# Reshaping a minibinder's interface with a STAS domain

The binder covers a mostly helical surface of a STAS domain-containing protein from Rhodospirillales, where hydrophobic side chains mix with polar and charged ones.

Target sequence: MKYALKTTGNAAQLSLSGPLTFAEAPTFPKILAELDASKSMNNLEIQLGDLTFIDSTGMSLFVHIYDASQNRNLKVSVLGASGPVASALERAAFKTLFEFK

Starting minibinder, 65 residues: NNSSKPWVRFLIKLGQKLMRHLMRVFGLSADEALEYFLNIGGPPETDPQAVAVLKEVRDRVKAQQ

Backbone model:
Amino acid sequence: MKYALKTTGNAAQLSLSGPLTFAEAPTFPKILAELDASKSMNNLEIQLGDLTFIDSTGMSLFVHIYDASQNRNLKVSVLGASGPVASALERAAFKTLFEFK
Amino acid sequence: NNSSKPWVRFLIKLGQKLMRHLMRVFGLSADEALEYFLNIGGPPETDPQAVAVLKEVRDRVKAQQ
């Protein structure tokens, strides 16, 4: 799994590629710390176009991001999910949490 | 064996939030939600450490009911 956070003004894009599973969980605190450090951010896009697989562990990262967005003025959207990843996010009812584009 | 590591405790906390979400949306018990978690990615979860974390999540949610 690789990730990149790119910020422009008050907007940011978090790109995730490869698998996002239990094996990647040790990286989650670092990802979340980078998001928290973006203090002027009011819009976050999570780009999943290169994500190949996600499990319940990977989904828990997104639930944390959602929960954090409710504690601050932050709009979160999800882009590019396809195939098995889109099906998994549907099974988790993530459309009740995030705007999908 | 990673149960004492900070990120494992963090994951258990995150897992509880996700489990309560699914229980609420789909009307599941904690035991049903665990089974749902094991298969939510499509293929069944087989990593023993991942399974142990999910079972701990289920146990903690049950203890709060």
């Amino acid at each position: 799994m690789k990730y990149a956070l790119k910020t422009t003004g008050n907007a940011a894009q978090l790109s995730l590629s490869g698998p996002l599973t239990f094996a990647e969980a040790p990286t989650f605190p670092k990802i979340l710390a980078e998001l928290d450090a973006s203090k002027s951010m009011n819009n976050l896009e999570i780009q999943l176009g290169d994500l190949t697989f996600i499990d319940s562990t990977g989904m828990s990262l997104f639930v944390h991001i959602y929960d954090a967005s409710q504690n601050r003025n932050l709009k979160v959207s999800v882009l590019g999910a396809s195939g098995p990843v889109a099906s998994a996010l549907e099974r988790a009812a993530f459309k009740t949490l995030f705007e999908f584009k | 064996n990673n149960s004492s590591k900070p990120w494992v405790r963090f994951l258990i906390k995150l897992g509880q939030k996700l489990m309560r979400h699914l229980m609420r949306v789909f009307g599941l018990s904690a035991d049903e939600a665990l089974e749902y978690f094991l298969n939510i990615g499509g293929p069944p979860e087989t990593d023993p450490q991942a399974v142990a974390v999910l079972k701990e999540v289920r146990d903690r949610v049950k203890a709060q009911q």

In the starting model, binder helix 1 ran from target F22 and F28, past S60 and H64, to A92 and L97. Helix 2 and the following loop covered target F53, S56 and R91, while helix 3 returned to F22. All structures and outcomes here come from computation, not measurement.

## 1. L18I/G41Q

Binder L18, in helix 1, rested against target S56, M59 and V63, while loop residue G41 only grazed the surface around F53. The predicted effect of L18I/G41Q was negative, so the starting design remained the current lead.

I18 shifted to target S60, V63 and F94, and Q41 met F53 and hydrogen-bonded to the I54 backbone. Binder I40 lost target S56. Either branching near the helix backbone or losing a flexible glycine could have been costly.

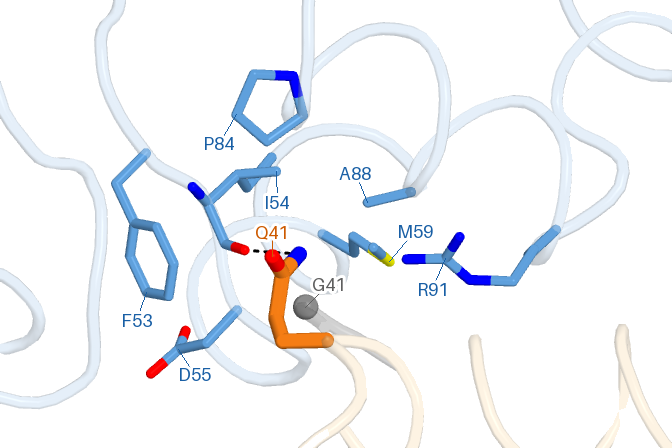
G41Q near target F53, I54 and D55, with the old side chain gray, the new one orange and target residues blue. The close-ups each come from a single predicted structure, whose polar contacts are dashed; the text goes by what most predictions agree on, which may be fewer bonds.

## 2. E45I

Binder loop residue E45 held its negative charge close to target D55. E45I was predicted to stabilize the complex, and this candidate became the current lead.

I45 lay against D55, as did binder I40. Binder F37 gained a backbone hydrogen bond to target S56, and binder L54 reached T57. Relief of repulsion between like charges is the likely explanation.

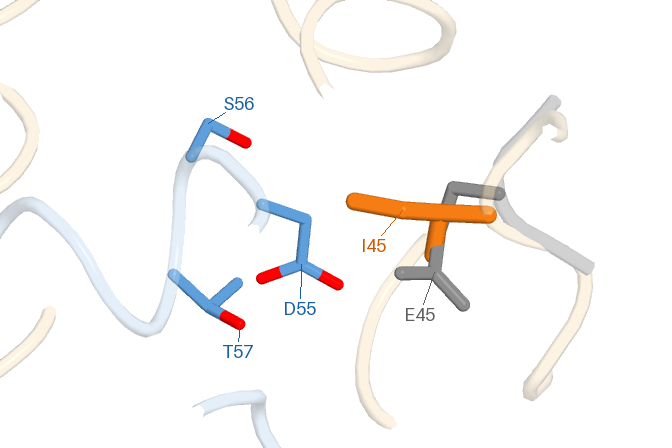
E45I beside target D55, S56 and T57.

## 3. G42Y

G42, in the same binder loop, only brushed target R91. G42Y left predicted stability about the same and was not kept.

The tyrosine contacted target F53 and P84, and its backbone hydrogen-bonded to that of I54. Binder Y36, I40 and L54 lost contacts, however, which may have offset these gains.

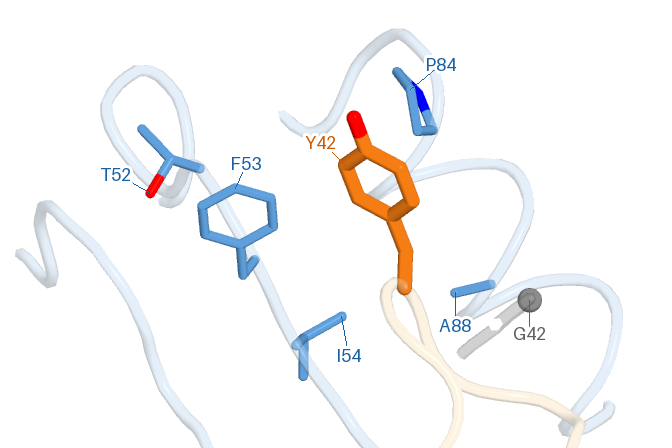
G42Y near target F53, I54 and P84, with the old binder laid onto the new pose.

## 4. I40L

Binder loop residue I40 nestled among target D55, S56, M59, R91 and A92, with a backbone hydrogen bond to R91. The predicted effect of I40L was neutral, and isoleucine stayed.

Leucine preserved all of this except the D55 contact, suggesting that the site accepts differently branched hydrophobic side chains.

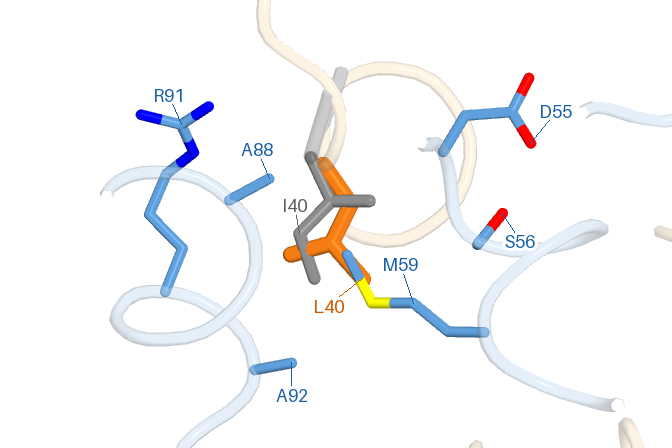
I40L among target S56, M59, R91 and A92.

## 5. F37L/G41K

F37, in binder helix 2, held target S56 through packing and a backbone hydrogen bond, while binder G41 made only glancing contacts. F37L/G41K was predicted to destabilize the complex and was dropped.

L37 scarcely reached S56. K41 met target F53 and D55, but neighbouring binder residues I40 and P43 lost contacts. As in the first candidate, replacing G41 may have disturbed the loop, though neither candidate isolated that mutation.

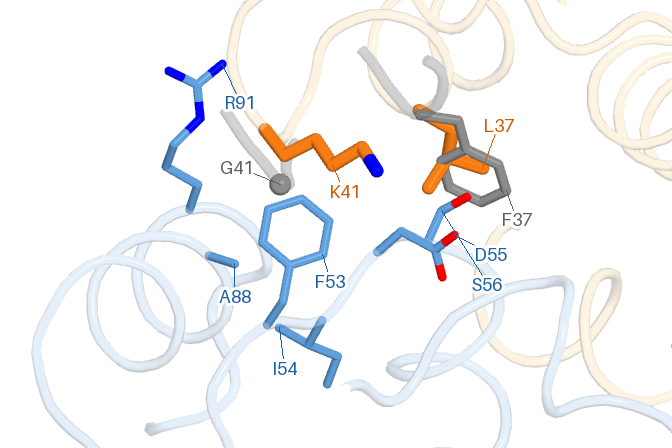
F37L/G41K near target F53, D55 and S56.

## 6. W7M/P43R

W7, in binder helix 1, spread over target F22, A25, P26 and P29, and loop residue P43 touched target F53. W7M/P43R had a positive predicted effect, and both mutations joined E45I in the current lead.

M7 kept only A25 and P29, R43 stayed on F53, and some packing elsewhere disappeared. The contacts do not explain the gain, and neither mutation can be credited alone.

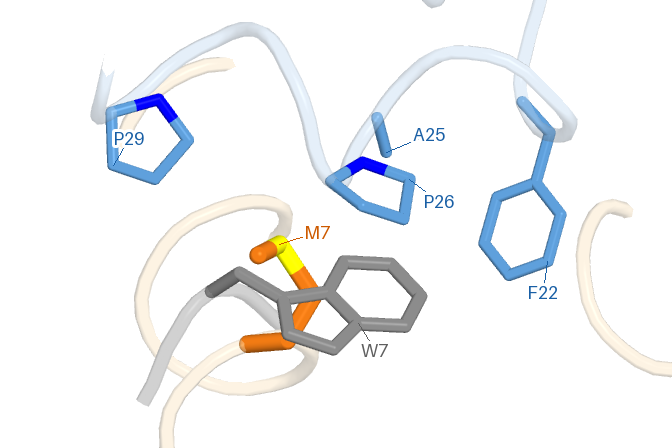
W7M beside target F22, A25, P26 and P29.

## 7. R43K

Binder R43 lay against target F53. R43K made no appreciable difference to the prediction, so arginine remained.

Lysine touched the same ring. Both residues offer a long aliphatic stem and a positive tip, which may make them interchangeable here.

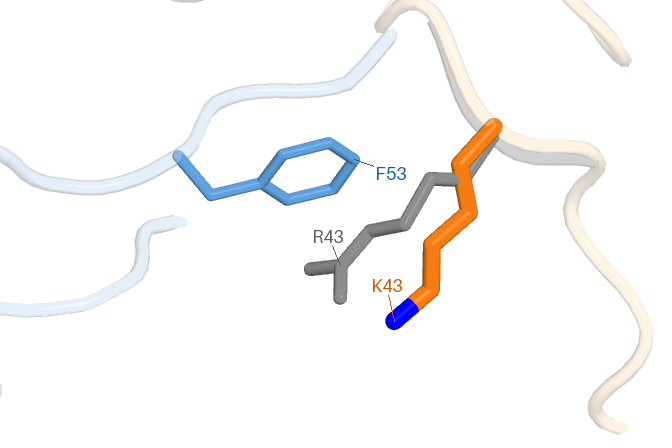
R43K beside target F53.

## 8. I40E

In the current lead, I40 sat among target S56, M59, R91 and A92. I40E was predicted to destabilize the complex severely and was rejected.

Glutamate hydrogen-bonded to the S56 backbone but gave up the packing and the bond to R91. Binder F37 also lost its bond to S56. A carboxylate is costly to remove from water, and probably suited this partly hydrophobic site near target D55 poorly.

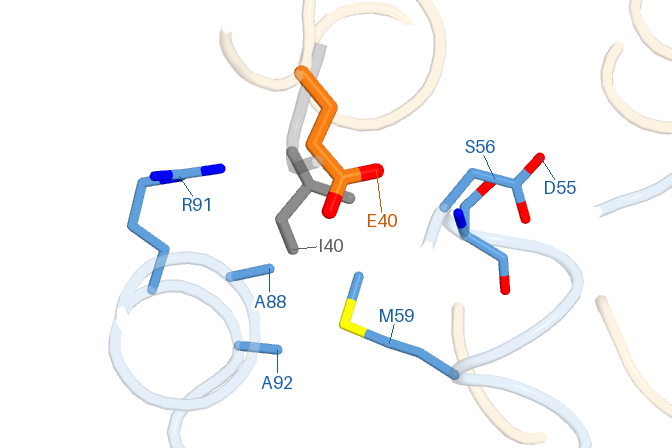
I40E among target D55, S56, M59 and R91.

## 9. F37M

Binder F37 leaned on target S56 and bonded to it through the backbone. With F37M the predicted effect was positive, and the candidate took over as the current lead.

Methionine retained both interactions, and binder Y36 regained packing against target R91. A flexible, unbranched side chain may have let helix 2 settle more comfortably.

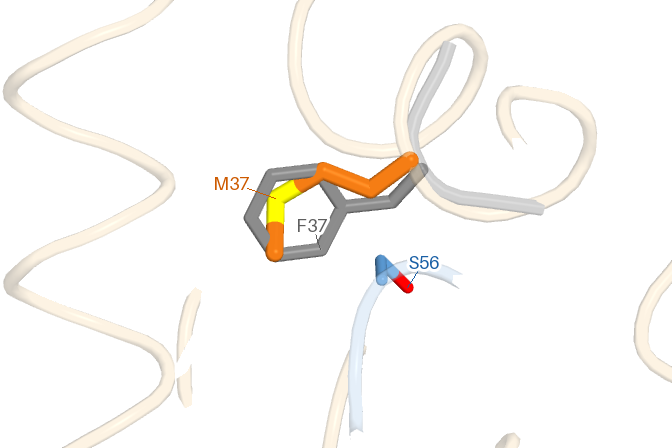
F37M beside target S56.

## 10. I45V/Q49R

Binder I45 touched target D55, and Q49, in helix 3, touched target F22. Predicted stability held level with I45V/Q49R, and neither mutation was retained.

The shorter valine only skimmed D55 and S56, while R49 still met F22, plausibly through its aliphatic stem. Close packing at position 45 appeared dispensable.

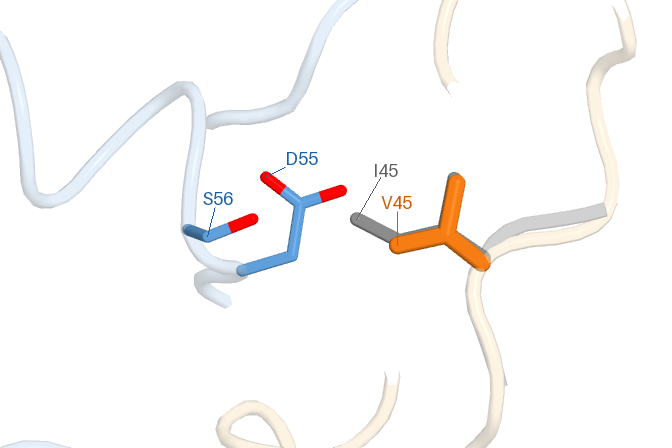
I45V near target D55 and S56.

## 11. M37Y

Binder M37 contacted target S56 and made a backbone hydrogen bond to it. The predicted effect of M37Y was strongly negative, so methionine stayed.

Tyrosine kept both interactions, and binder K17 lost packing with target H64, which hardly explains so large a drop. A rigid ring may fit less well than methionine, as phenylalanine also suggested, and the hydroxyl could add crowding.

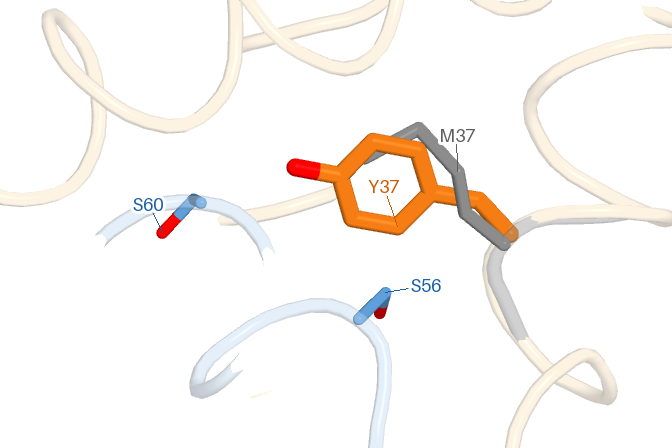
M37Y near target S56 and S60.

## 12. I40V

Binder I40 bridged target S56 and M59 to R91 and A92. Shortening it with I40V was predicted to be neutral, leaving the current lead unchanged.

Valine kept those contacts and the backbone bond to R91. Together with the leucine result, this suggests that aliphatic character mattered more than exact size.

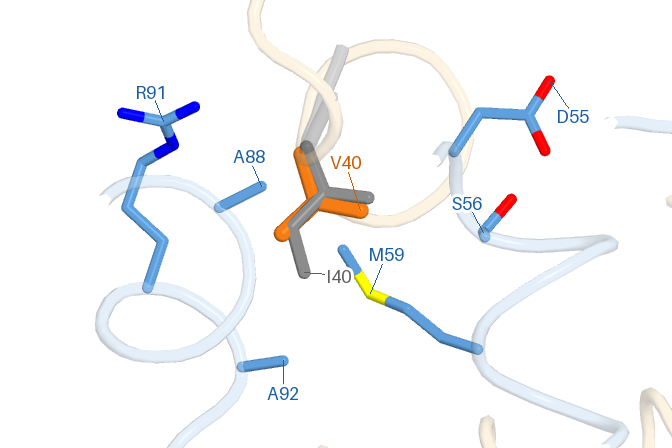
I40V among target S56, M59, R91 and A92.

## 13. H21W/I40M

H21, in binder helix 1, touched target L97 and hydrogen-bonded to the backbone of A92, a residue that binder I40 also contacted. H21W/I40M was predicted to destabilize the complex and was set aside.

W21 kept its interactions and added target A93 and T96. M40 retained the backbone bond to R91 but no longer packed against it, and binder K17 and L22 lost packing too. The bulky tryptophan may have displaced helix 1, although methionine could equally be responsible.

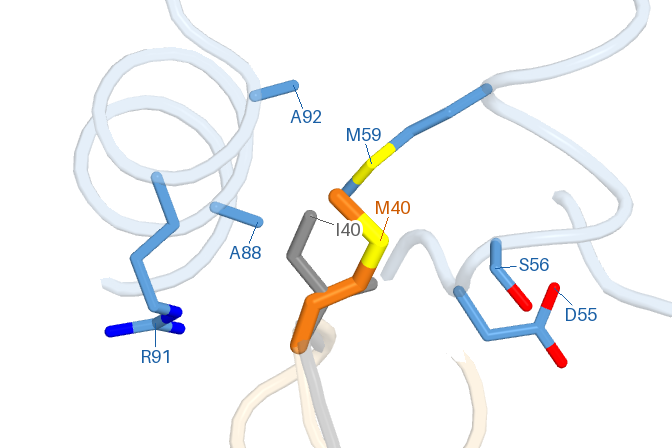
I40M among target S56, M59, R91 and A92.

## 14. I45V

This candidate carried I45V alone, at the binder position adjoining target D55. The prediction was essentially unchanged, and isoleucine was retained.

Valine made no consistent contact with the target. That supports the inference that E45I helped mainly by removing a negative charge.

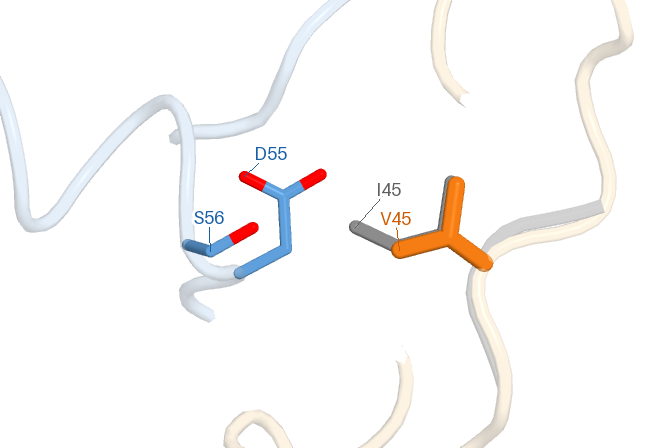
I45V near target D55 and S56.

## 15. N39T

N39, in binder helix 2, had no persistent target contact. N39T had a neutral predicted effect and was not carried forward.

Threonine also stayed clear of the target, which probably explains the indifference.

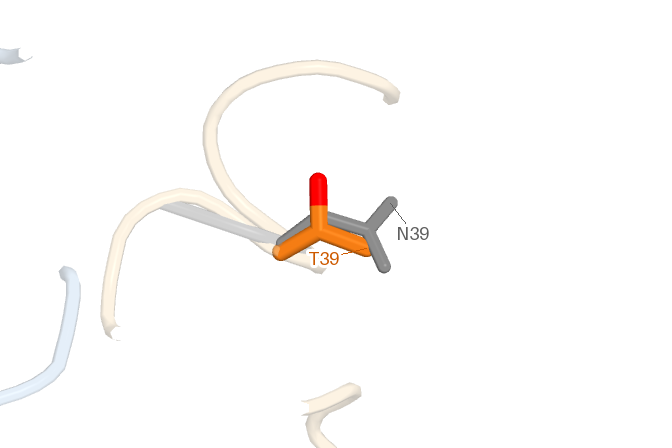
N39T, with no target residue close enough to be drawn.

## 16. R43T

Binder R43 rested on target F53. R43T was predicted neither to stabilize nor to destabilize the complex, and the current lead stood.

Threonine still reached F53, so neither length nor positive charge seemed necessary at this position.

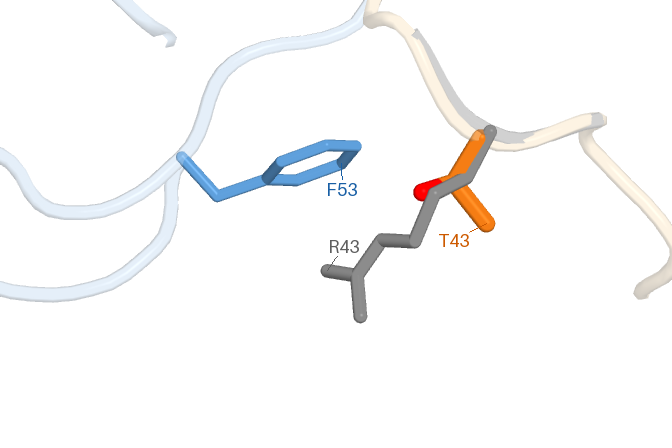
R43T beside target F53.

## 17. N2Y/R43E

N2, in the binder's N-terminal loop, touched target F22 and P26 and hydrogen-bonded to the F22 backbone, while binder R43 met F53. The predicted effect of N2Y/R43E was negligible, and the pair was not adopted.

Y2 had no lasting target contact, whereas E43 remained on F53. Unless the mutations cancelled each other, both the terminal contacts and the charge at position 43 mattered little.

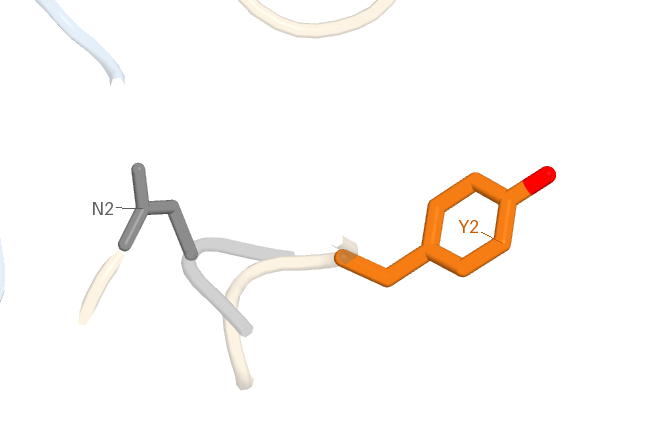
N2Y, with the old binder laid onto the new pose and no target residue close enough to be drawn.

## What the predictions favor

The best design overall was candidate 9, carrying W7M/F37M/P43R/E45I. Its complex was predicted to be far more stable than the starting one, with a confidently modelled interface.

Final sequence: NNSSKPMVRFLIKLGQKLMRHLMRVFGLSADEALEYMLNIGGRPITDPQAVAVLKEVRDRVKAQQ

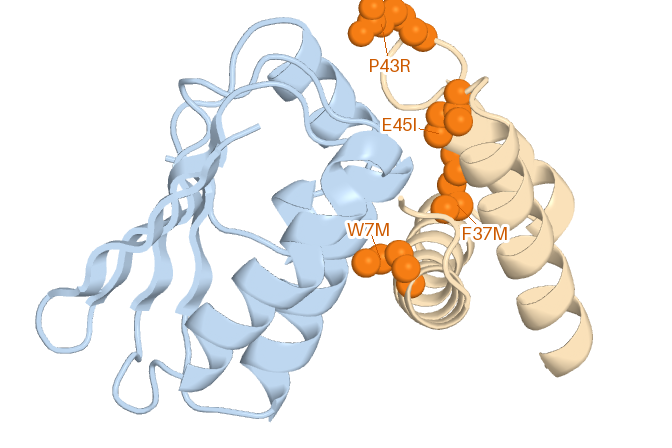
The final complex, with the target pale blue, the binder pale orange and side chains that differ from the start as orange spheres.

In the model, binder helix 1 laid hydrophobic M7, F10, L11, L14, L18, L22 and F26 along the target. Binder K17 formed a salt bridge with target D67, while H21 and Y36 hydrogen-bonded to the target backbone at A92 and R91. Most of these positions were never varied, and the gain with M7 was inseparable from P43R.

The clearest preferences lie opposite target D55, S56 and M59. There the predictions favor methionine at binder position 37, isoleucine, leucine or valine at 40, and an uncharged residue such as isoleucine or valine at 45. Position 43 accepts varied side chains against target F53. The predictions argue against glutamate at 40 or 45 and tyrosine at 37. More tentatively, because the mutations came in pairs, they favor leaving binder L18, H21 and G41 alone.